# Mutating a minibinder against an Enterobacteriaceae repressor

The target is a repressor from Enterobacteriaceae, or possibly one domain of it.

Target sequence: METKEIRRLRLKEWFKDRTLPPKEKSYLSQLMSGKSTFGEKAARRIEQTYGMPGGYLDMEPEDTTESSSSRSMALTPNQLELLQIFSAFPDNEQQEIIKELRNKKEAMEDLVARWLARQGRRA

Starting binder: SLPDADVEDLSAEEFMEALRSYMEYDMVDDLVRFMARRWRRRYGPSAESDERFKRLRKILFELLEALLDEIARRVQ

Folding the sequences together gives this model.
């Protein structure tokens, strides 16, 4: 699905139960109908102006049947919460967390490999 | 239950139990304490953040169960 189409659908979803702001009513209506260009700069500005979460306009709609193939790849609520917690850390701390996880995973994999090798020798 | 030389002499079931203990206490708890320390330094202590990191521990252990299932297939 094209990014412009995703942005259009998400904008419509945000305002479906809200009154359009008078100062931008015509512009927002043109974006929703596809009559105006809906680029990256406009998307980020609109997100900030109306209190959307960052990136909201680029998220594929969850309730459409057009996303049925993406359901098998959708994150679980637990995975989403993990990512929210992780994303709140600065980039350098995120890298430290990933490094620690990688080191512990490698140690565990080494232990499993050593156990398997010992069993093969006994056989 | 430690990843020392004598772990190699365990049965498959004993090894998987030792590995589970290692992953829960030496992997998940370490990571959660690391993250909670950094969060508390940045934002201060709160009951909300304490509950957040308790949930994080449960989330990480649930994801760990899938990994342990995969390793169990390799060990058997």
């Amino acid at each position: 699905m094209e990014t412009k189409e995703i942005r259009r659908l998400r904008l419509k979803e945000w305002f479906k139960d809200r009154t359009l702001p008078p100062k931008e009513k015509s512009y927002l209506s043109q974006l929703m109908s596809g009559k105006s260009t809906f680029g990256e700069k406009a998307a980020r500005r609109i997100e900030q102006t109306y209190g959307m979460p960052g990136g909201y306009l680029d998220m594929e709609p969850e309730d459409t049947t057009e996303s049925s193939s993406s359901r098998s790849m959708a994150l679980t609520p637990n995975q989403l919460e993990l990512l929210q917690i992780f994303s709140a850390f600065p980039d350098n701390e995120q890298q430290e967390i990933i490094k620690e996880l990688r080191n512990k995973k490698e140690a565990m994999e080494d232990l499993v490999a050593r156990w398997l090798a010992r069993q093969g020798r006994r056989a | 239950s430690l990843p020392d030389a004598d772990v190699e002499d365990l049965s498959a079931e004993e090894f998987m139990e030792a590995l589970r203990s290692y992953m829960e206490y030496d992997m998940v708890d370490d990571l959660v304490r690391f993250m909670a320390r950094r969060w508390r330094r940045r934002y201060g202590p709160s009951a909300e953040s304490d509950e957040r990191f308790k949930r994080l521990r449960k989330i990480l252990f649930e994801l760990l169960e899938a990994l342990l299932d995969e390793i169990a297939r390799r060990v058997q």

Every structure and binding effect here is a computed estimate, presumably reasonable but never measured.

## Ala5Leu/Leu67Met

Binder Ala5 grazes target Arg114, and binder Leu67 rests on target Met108. Is binding predicted to be tighter or looser after Ala5Leu/Leu67Met?

Neither, really. Both replacements keep the same partners, suggesting that either hydrophobic side chain suits position 67. The starting binder remains the parent sequence, which changes only when a mutant beats it.

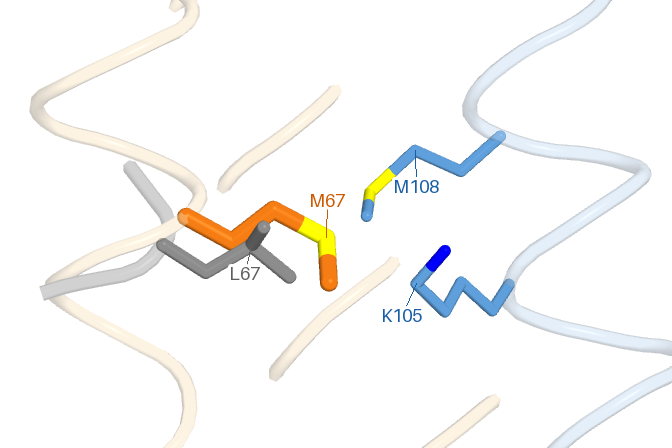
Leu67Met, with the old side chain gray, the new one orange, and target Lys105 and Met108 blue. Only one of the repeated predictions is pictured each time, with dashes for its possible hydrogen bonds; a bond that most other predictions lack is treated as absent in the text.

## Met27Val/Ile59Val/Leu60Phe/Val75Asp

Binder Met27 touches target Lys104, Ile59 target Asn78 and Glu81, Leu60 target Leu82, and Val75 target Trp115. Which way does predicted affinity move with these mutations?

Sharply downward. Val59 loses target Glu81, Asp75 leaves target Trp115, and binder Ile71 loses its hydrophobic contacts. Placing a charge beside tryptophan may contribute.

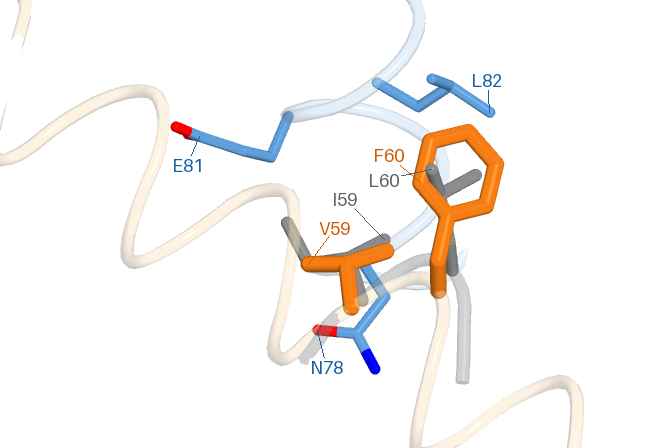
Ile59Val/Leu60Phe beside target Asn78, Glu81 and Leu82.

## Leu31Met/Trp39Met

In the binder's second helix, Leu31 meets target Leu101, and Trp39 covers target Ala88 and Phe89. Should this mutant bind more tightly than the parent sequence?

No, less tightly, by prediction. Both methionines keep those partners, and Met31 adds target Ile97, Glu100 and Lys104. The contacts do not explain the decline.

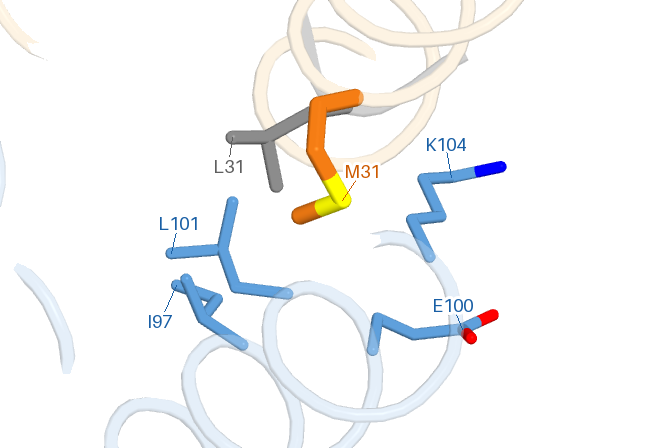
Leu31Met among target Ile97, Glu100, Leu101 and Lys104.

## Trp39Phe/Arg42Ile

Binder Trp39 lies against target Ala88 and Phe89, while binder Arg42 touches target Pro90 and forms a salt bridge with Glu93. Should we worry that these mutations might wreck binding?

No, they are predicted to enhance it, and this mutant becomes the parent sequence. Phe39 keeps target Phe89, and Ile42 leans on target Pro90 and Glu93. Smaller hydrophobic side chains may fit this target loop better, though neither mutation is tested alone.

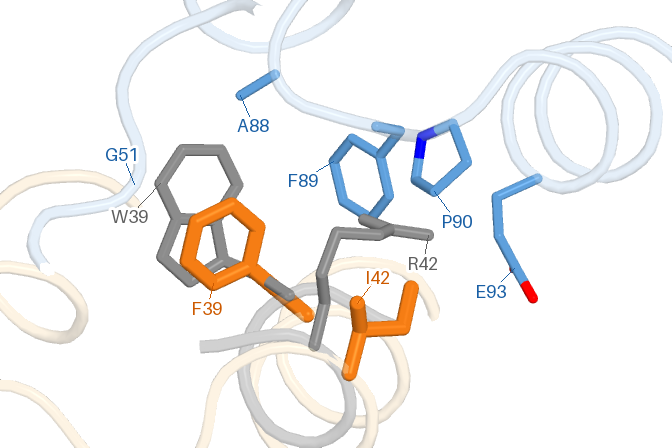
Trp39Phe/Arg42Ile near target Phe89, Pro90 and Glu93, with the old binder laid onto the new pose.

## Phe39Trp/Ile42Arg/Arg52Met/Glu62Asp

Binder Phe39 and Ile42 cover the target loop, Arg52 touches target Ile85, and Glu62 hydrogen-bonds to target Asn78. True or false: this mutant is predicted to bind less well than the parent sequence.

True. The old loop contacts return and Met52 keeps target Ile85, but the shorter Asp62 loses its hydrogen bond. Undoing the earlier gain probably contributes.

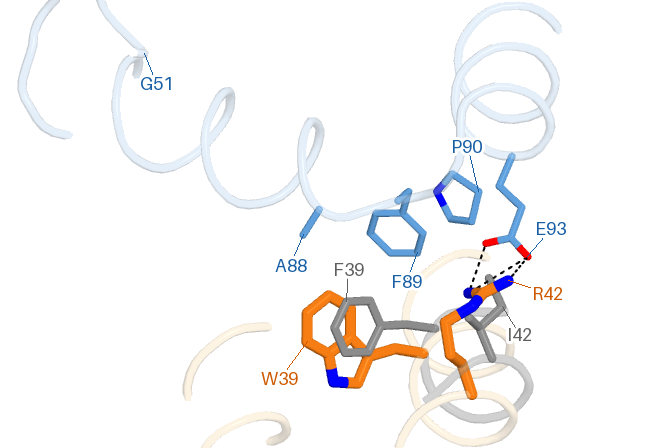
Phe39Trp/Ile42Arg near target Ala88, Phe89, Pro90 and Glu93.

## Met27Tyr/Tyr43Ile/Arg55Lys/Gln76Glu

Binder Met27 touches target Lys104 and Met108, and Arg55 pairs with target Glu81. Binder Tyr43 and Gln76 hydrogen-bond to target Ala88 and Arg121, respectively. Tighter or looser after these mutations?

Far looser, by prediction. The binder cannot be placed reliably, so its contacts are unknown. A bulky ring at 27 might crowd the target helix.

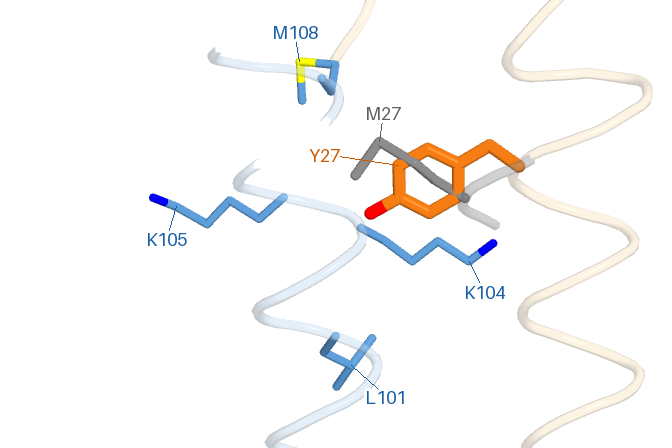
Met27Tyr beside target Leu101, Lys104 and Met108.

## Phe15Leu/Met35Ile/Phe39Leu/Glu62Ser

Binder Phe15 nestles against target Leu111, Val112 and Trp115. Met35 touches target Phe89 and Ile97, Phe39 target Phe89, and Glu62 target Asn78. Where does predicted affinity go?

Steeply down. Leu15 keeps only target Trp115, Ile35 loses target Ile97, and Ser62 makes no hydrogen bond. These side chains probably lack the necessary reach.

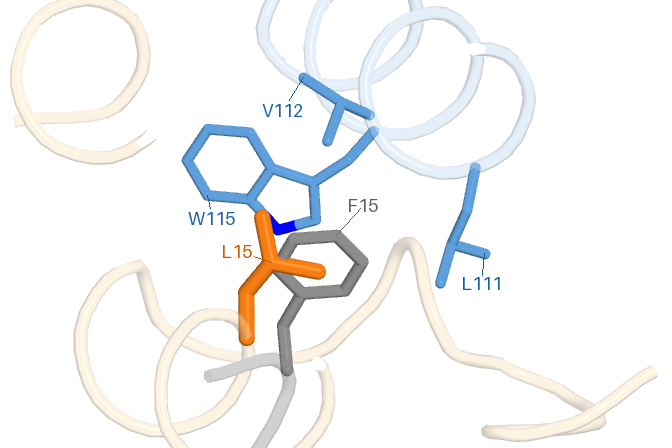
Phe15Leu against target Leu111, Val112 and Trp115.

## Leu63Phe/Gln76Asn

Binder Leu63 brushes target Leu82, and the backbone of the binder's terminal Gln76 hydrogen-bonds to target Arg121. Is this mutant expected to bind more tightly than the parent sequence?

No, about as tightly, so it is not kept. Phe63 still only skims target Leu82, and Asn76 loses the terminal bond, which seems dispensable.

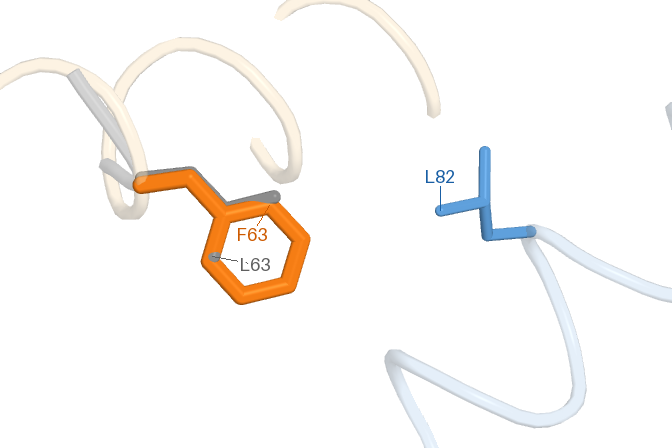
Leu63Phe beside target Leu82.

## Asp26Ile/Lys58Glu

Binder Asp26 makes a backbone hydrogen bond to target Lys104, while binder Lys58 has no lasting partner. Is there reason to fear for binding?

Yes, it is predicted to worsen. Ile26 loses that bond, and Glu58 stays clear of the target. Removing a negative charge near target Lys104 might matter, but the cause is unresolved.

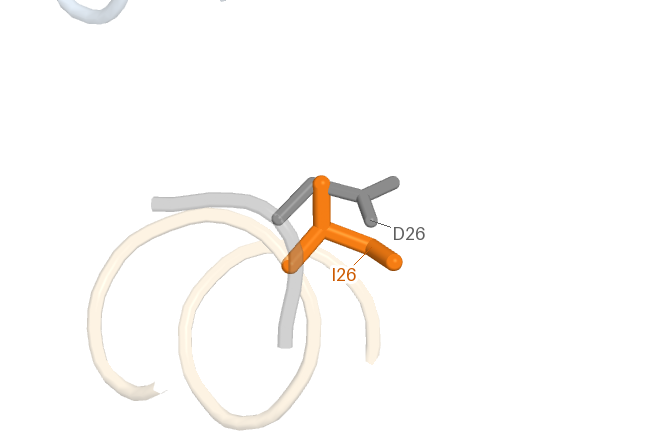
Asp26Ile, with no target residue close enough to draw.

## Leu31Val/Met35Leu/Arg38Asn/Arg74Tyr

Binder Leu31 touches target Glu100 and Lys104, and Met35 target Phe89 and Ile97. Arg38 pairs with target Glu93, while Arg74 grazes target Leu116 and Arg121. True or false: predicted binding falls below that of the parent sequence.

True, far below. No dependable arrangement emerges. Trimming three residues along one face of the second helix may cost both packing and a salt bridge.

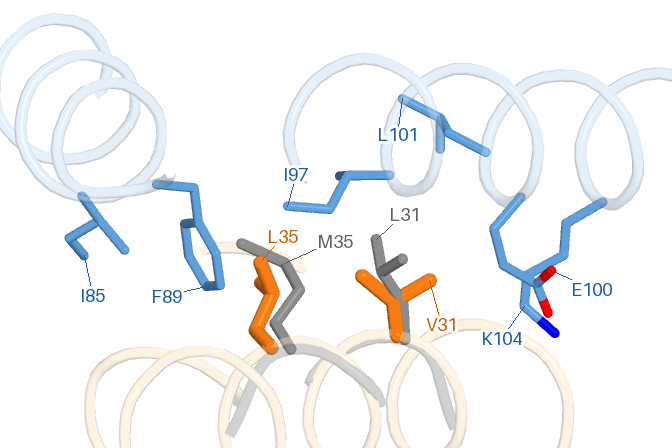
Leu31Val/Met35Leu laid onto the earlier pose, near target Phe89, Ile97, Glu100 and Lys104.

## Phe39Gly/Leu63Phe

Binder Phe39 presses against target Phe89, and Leu63 just reaches target Leu82. Do we expect tighter or looser binding?

Much looser. Gly39 hardly meets target Phe89, although Phe63 settles against target Gln79 and Leu82. Glycine is the likelier cause, since it removes the ring and tends to destabilize helices.

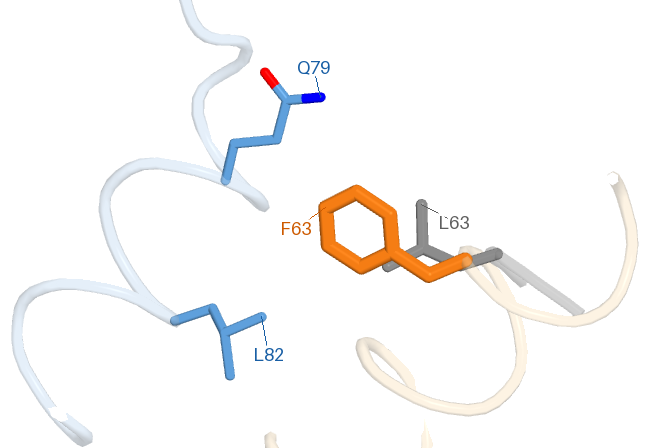
Leu63Phe beside target Gln79 and Leu82.

## Phe15Ile/Met27Glu/Arg52Glu/Leu56Phe

Binder Phe15 touches target Leu111, Val112 and Trp115, and Met27 target Lys104 and Met108. Binder Arg52 and Leu56 share target Ile85. In which direction does computed affinity move?

Far downward, with no trustworthy placement. Losing the ring at 15 and putting carboxylates beside hydrophobic surfaces are both plausible causes.

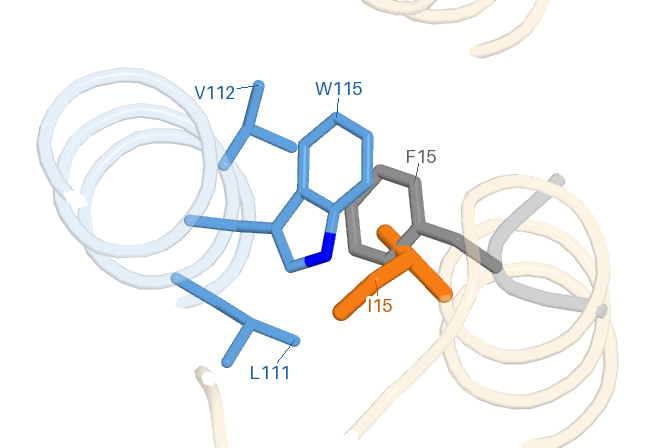
Phe15Ile near target Leu111, Val112 and Trp115.

## Ser11Val/Met27Gln/Phe34Lys/Phe39Trp

Binder Ser11 skims target Trp115. Met27 meets target Lys104 and Met108, Phe34 target Glu96 and Ile97, and Phe39 target Phe89. Is this mutant predicted to hold on more tightly than the parent sequence?

No, far less tightly, and its position is uncertain. Polar residues at 27 and 34 may cover target Met108 and Ile97 poorly.

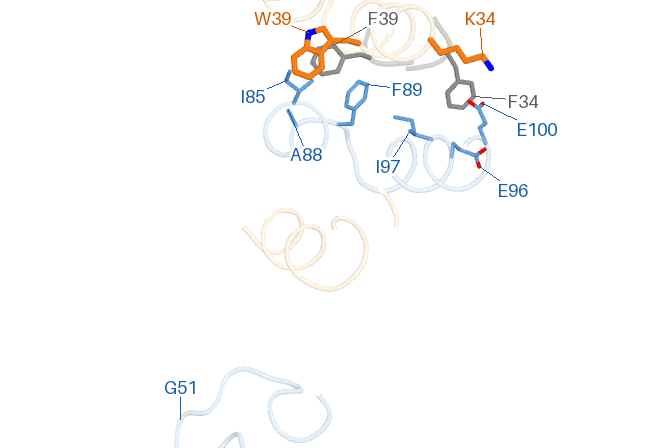
Phe34Lys/Phe39Trp near target Phe89, Glu96 and Ile97.

## Ser21Asp/Met23Leu/Asp26Ile/Leu63Phe

Binder Ser21 has no regular partner, Met23 touches target Met108, Asp26 bonds through its backbone to target Lys104, and Leu63 brushes target Leu82. Should we worry about binding here?

No, it is predicted to improve, and this mutant becomes the parent sequence. Asp21 stays free and Leu23 keeps target Met108. Ile26 retains the bond while also resting against target Lys104, and Phe63 spreads across target Asn78, Gln79 and Leu82. Broader packing may help, but apparently depends on context, since earlier mutants carrying Ile26 or Phe63 bring no gain.

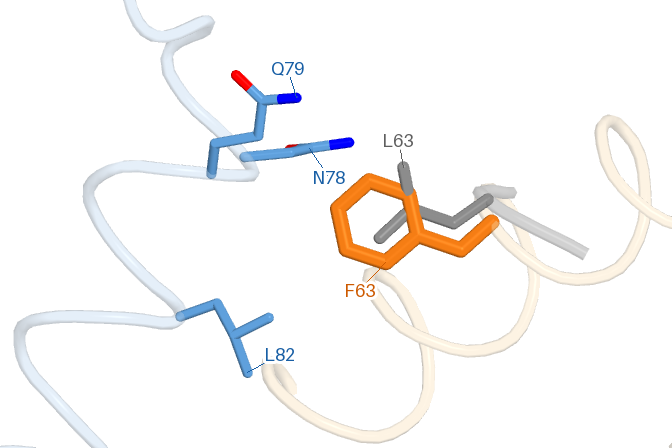
Leu63Phe beside target Asn78, Gln79 and Leu82.

## Asp50Glu/Ala66Glu

Asp50 and Ala66, in the binder's third helix, make no lasting contact with the target. True or false: these mutations weaken predicted binding.

False; it is about the same, and the parent sequence stays. Neither glutamate engages the target, which probably explains the tolerance.

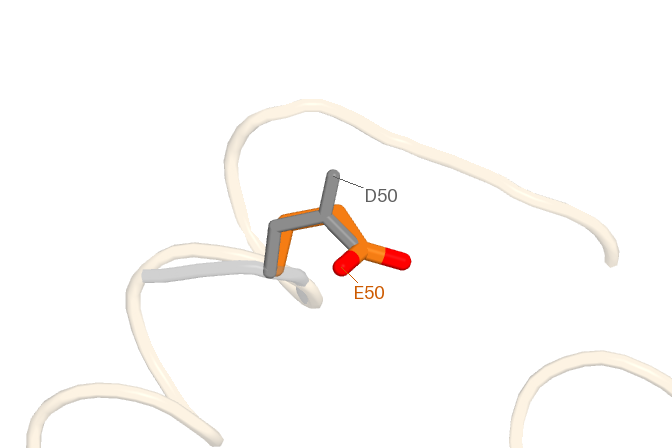
Asp50Glu, with no target residue near enough to show.

## Phe15His/Arg38His/Ile59Val/Phe63Asp

Binder Phe15 touches target Val112 and Trp115, and Arg38 pairs with target Glu93. Binder Ile59 and Phe63 cover the target helix from Asn78 to Leu82. Tighter or looser after these mutations?

Much looser in the prediction, which yields no reliable complex. Making two hydrophobic contacts polar and disturbing a salt bridge could weaken several regions at once.

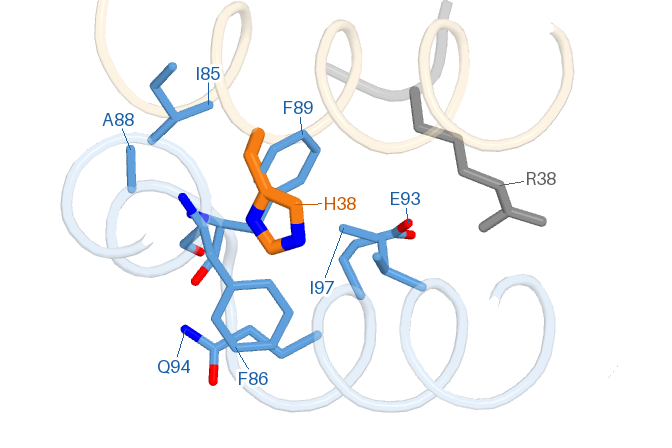
Arg38His laid onto the earlier pose, near target Phe89, Glu93 and Ile97.

## Pro3Asp/Phe15Leu

Binder Pro3 sits in a loop without a steady partner, while Phe15 lies against target Val112 and Trp115. Which way does modelled affinity shift?

Sharply downward. Asp3 remains unengaged, Leu15 loses target Val112, and binder Ile26 loses its hydrogen bond. The missing ring is the likelier cause, though an effect of replacing proline cannot be excluded.

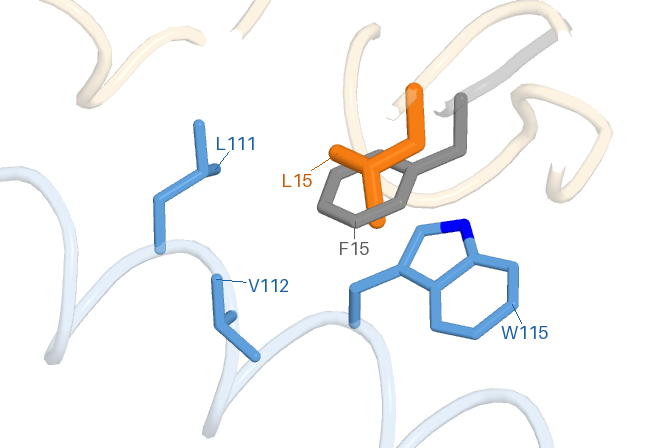
Phe15Leu beside target Leu111, Val112 and Trp115.

## Leu23Met/Arg52Met/Glu62Asp/Phe63Leu

Binder Leu23 touches target Met108, and Arg52 target Ile85. Glu62 hydrogen-bonds to target Asn78, and Phe63 covers target Asn78, Gln79 and Leu82. Does this mutant bind more tightly than the parent sequence?

No, it is expected to bind less tightly. The methionines keep those partners, but Asp62 and Leu63 make only glancing contact. A weaker hold around target Asn78 may be responsible.

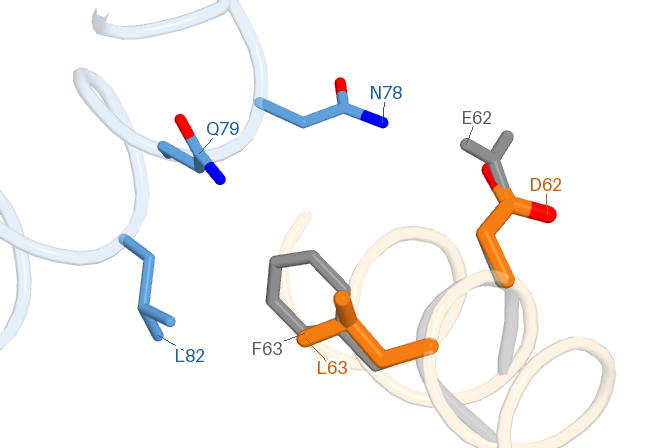
Glu62Asp/Phe63Leu beside target Asn78, Gln79 and Leu82.

## Phe34Lys/Met35Ala/Tyr43Phe/Glu62Lys

Binder Phe34 touches target Glu96, Ile97 and Glu100, and Met35 target Phe89 and Ile97. Binder Tyr43 hydrogen-bonds to the target's Ala88 backbone, and Glu62 to target Asn78. Should these mutations worry us?

Yes, predicted binding worsens greatly, and no credible pose remains. Lys34 and Ala35 probably strip hydrophobic cover from target Ile97, while Phe43 lacks tyrosine's hydrogen-bonding hydroxyl.

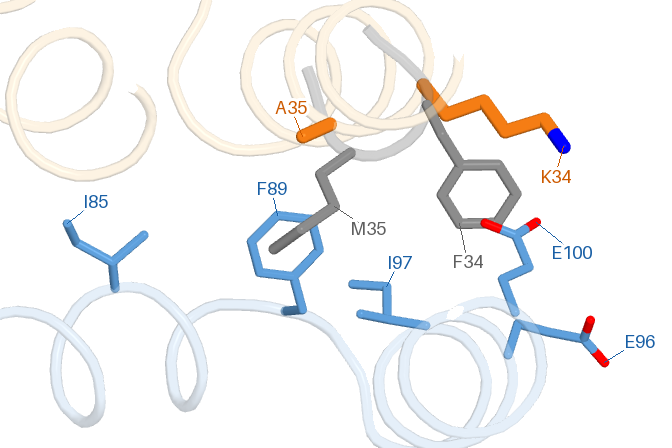
Phe34Lys/Met35Ala near target Phe89, Glu96, Ile97 and Glu100.

## Ser21Asp/Met23Leu/Asp26Ile/Trp39Phe/Arg42Ile/Leu63Phe

The best design carries these six mutations. It is predicted to bind far better than the starting binder, with a confidently modelled interface.

Final sequence: SLPDADVEDLSAEEFMEALRDYLEYIMVDDLVRFMARRFRRIYGPSAESDERFKRLRKILFEFLEALLDEIARRVQ

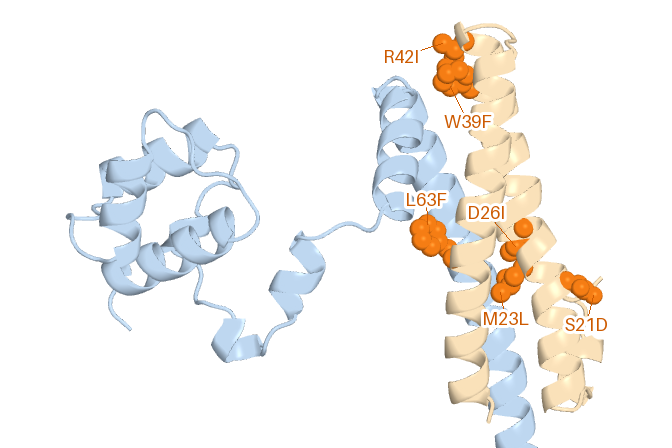
The final complex, with the target pale blue, the binder pale orange and the mutated side chains as orange spheres.

## What this target wants from a binder

The predictions favor a long hydrophobic face on the binder's second and third helices. At one end, Phe15 meets target Val112 and Trp115, supported by binder Ile71 and Val75. In the middle, binder Leu23, Met27 and Leu67 surround target Met108, while binder Phe34 and Met35 cover target Ile97. Binder Phe39 and Ile42 together suit the target's Phe89 and Pro90. Binder Phe63 covers the helix around target Leu82, although its gain appears only alongside Ser21Asp/Met23Leu/Asp26Ile.

The favored design also keeps polar partners: Asp9 for target Arg118, Asp30 for target Lys104, Arg38 for target Glu93, Tyr43 for target Ala88, Arg55 for target Glu81, and Glu62 for target Asn78.

The predictions argue against replacing binder Phe15, placing glycine at 39, shortening Glu62, or putting charges on the hydrophobic face, whereas glutamates at the noncontacting positions 50 and 66 are tolerated. Because every mutant combines several mutations, these preferences are inferences, firmest where they recur, as at Phe15.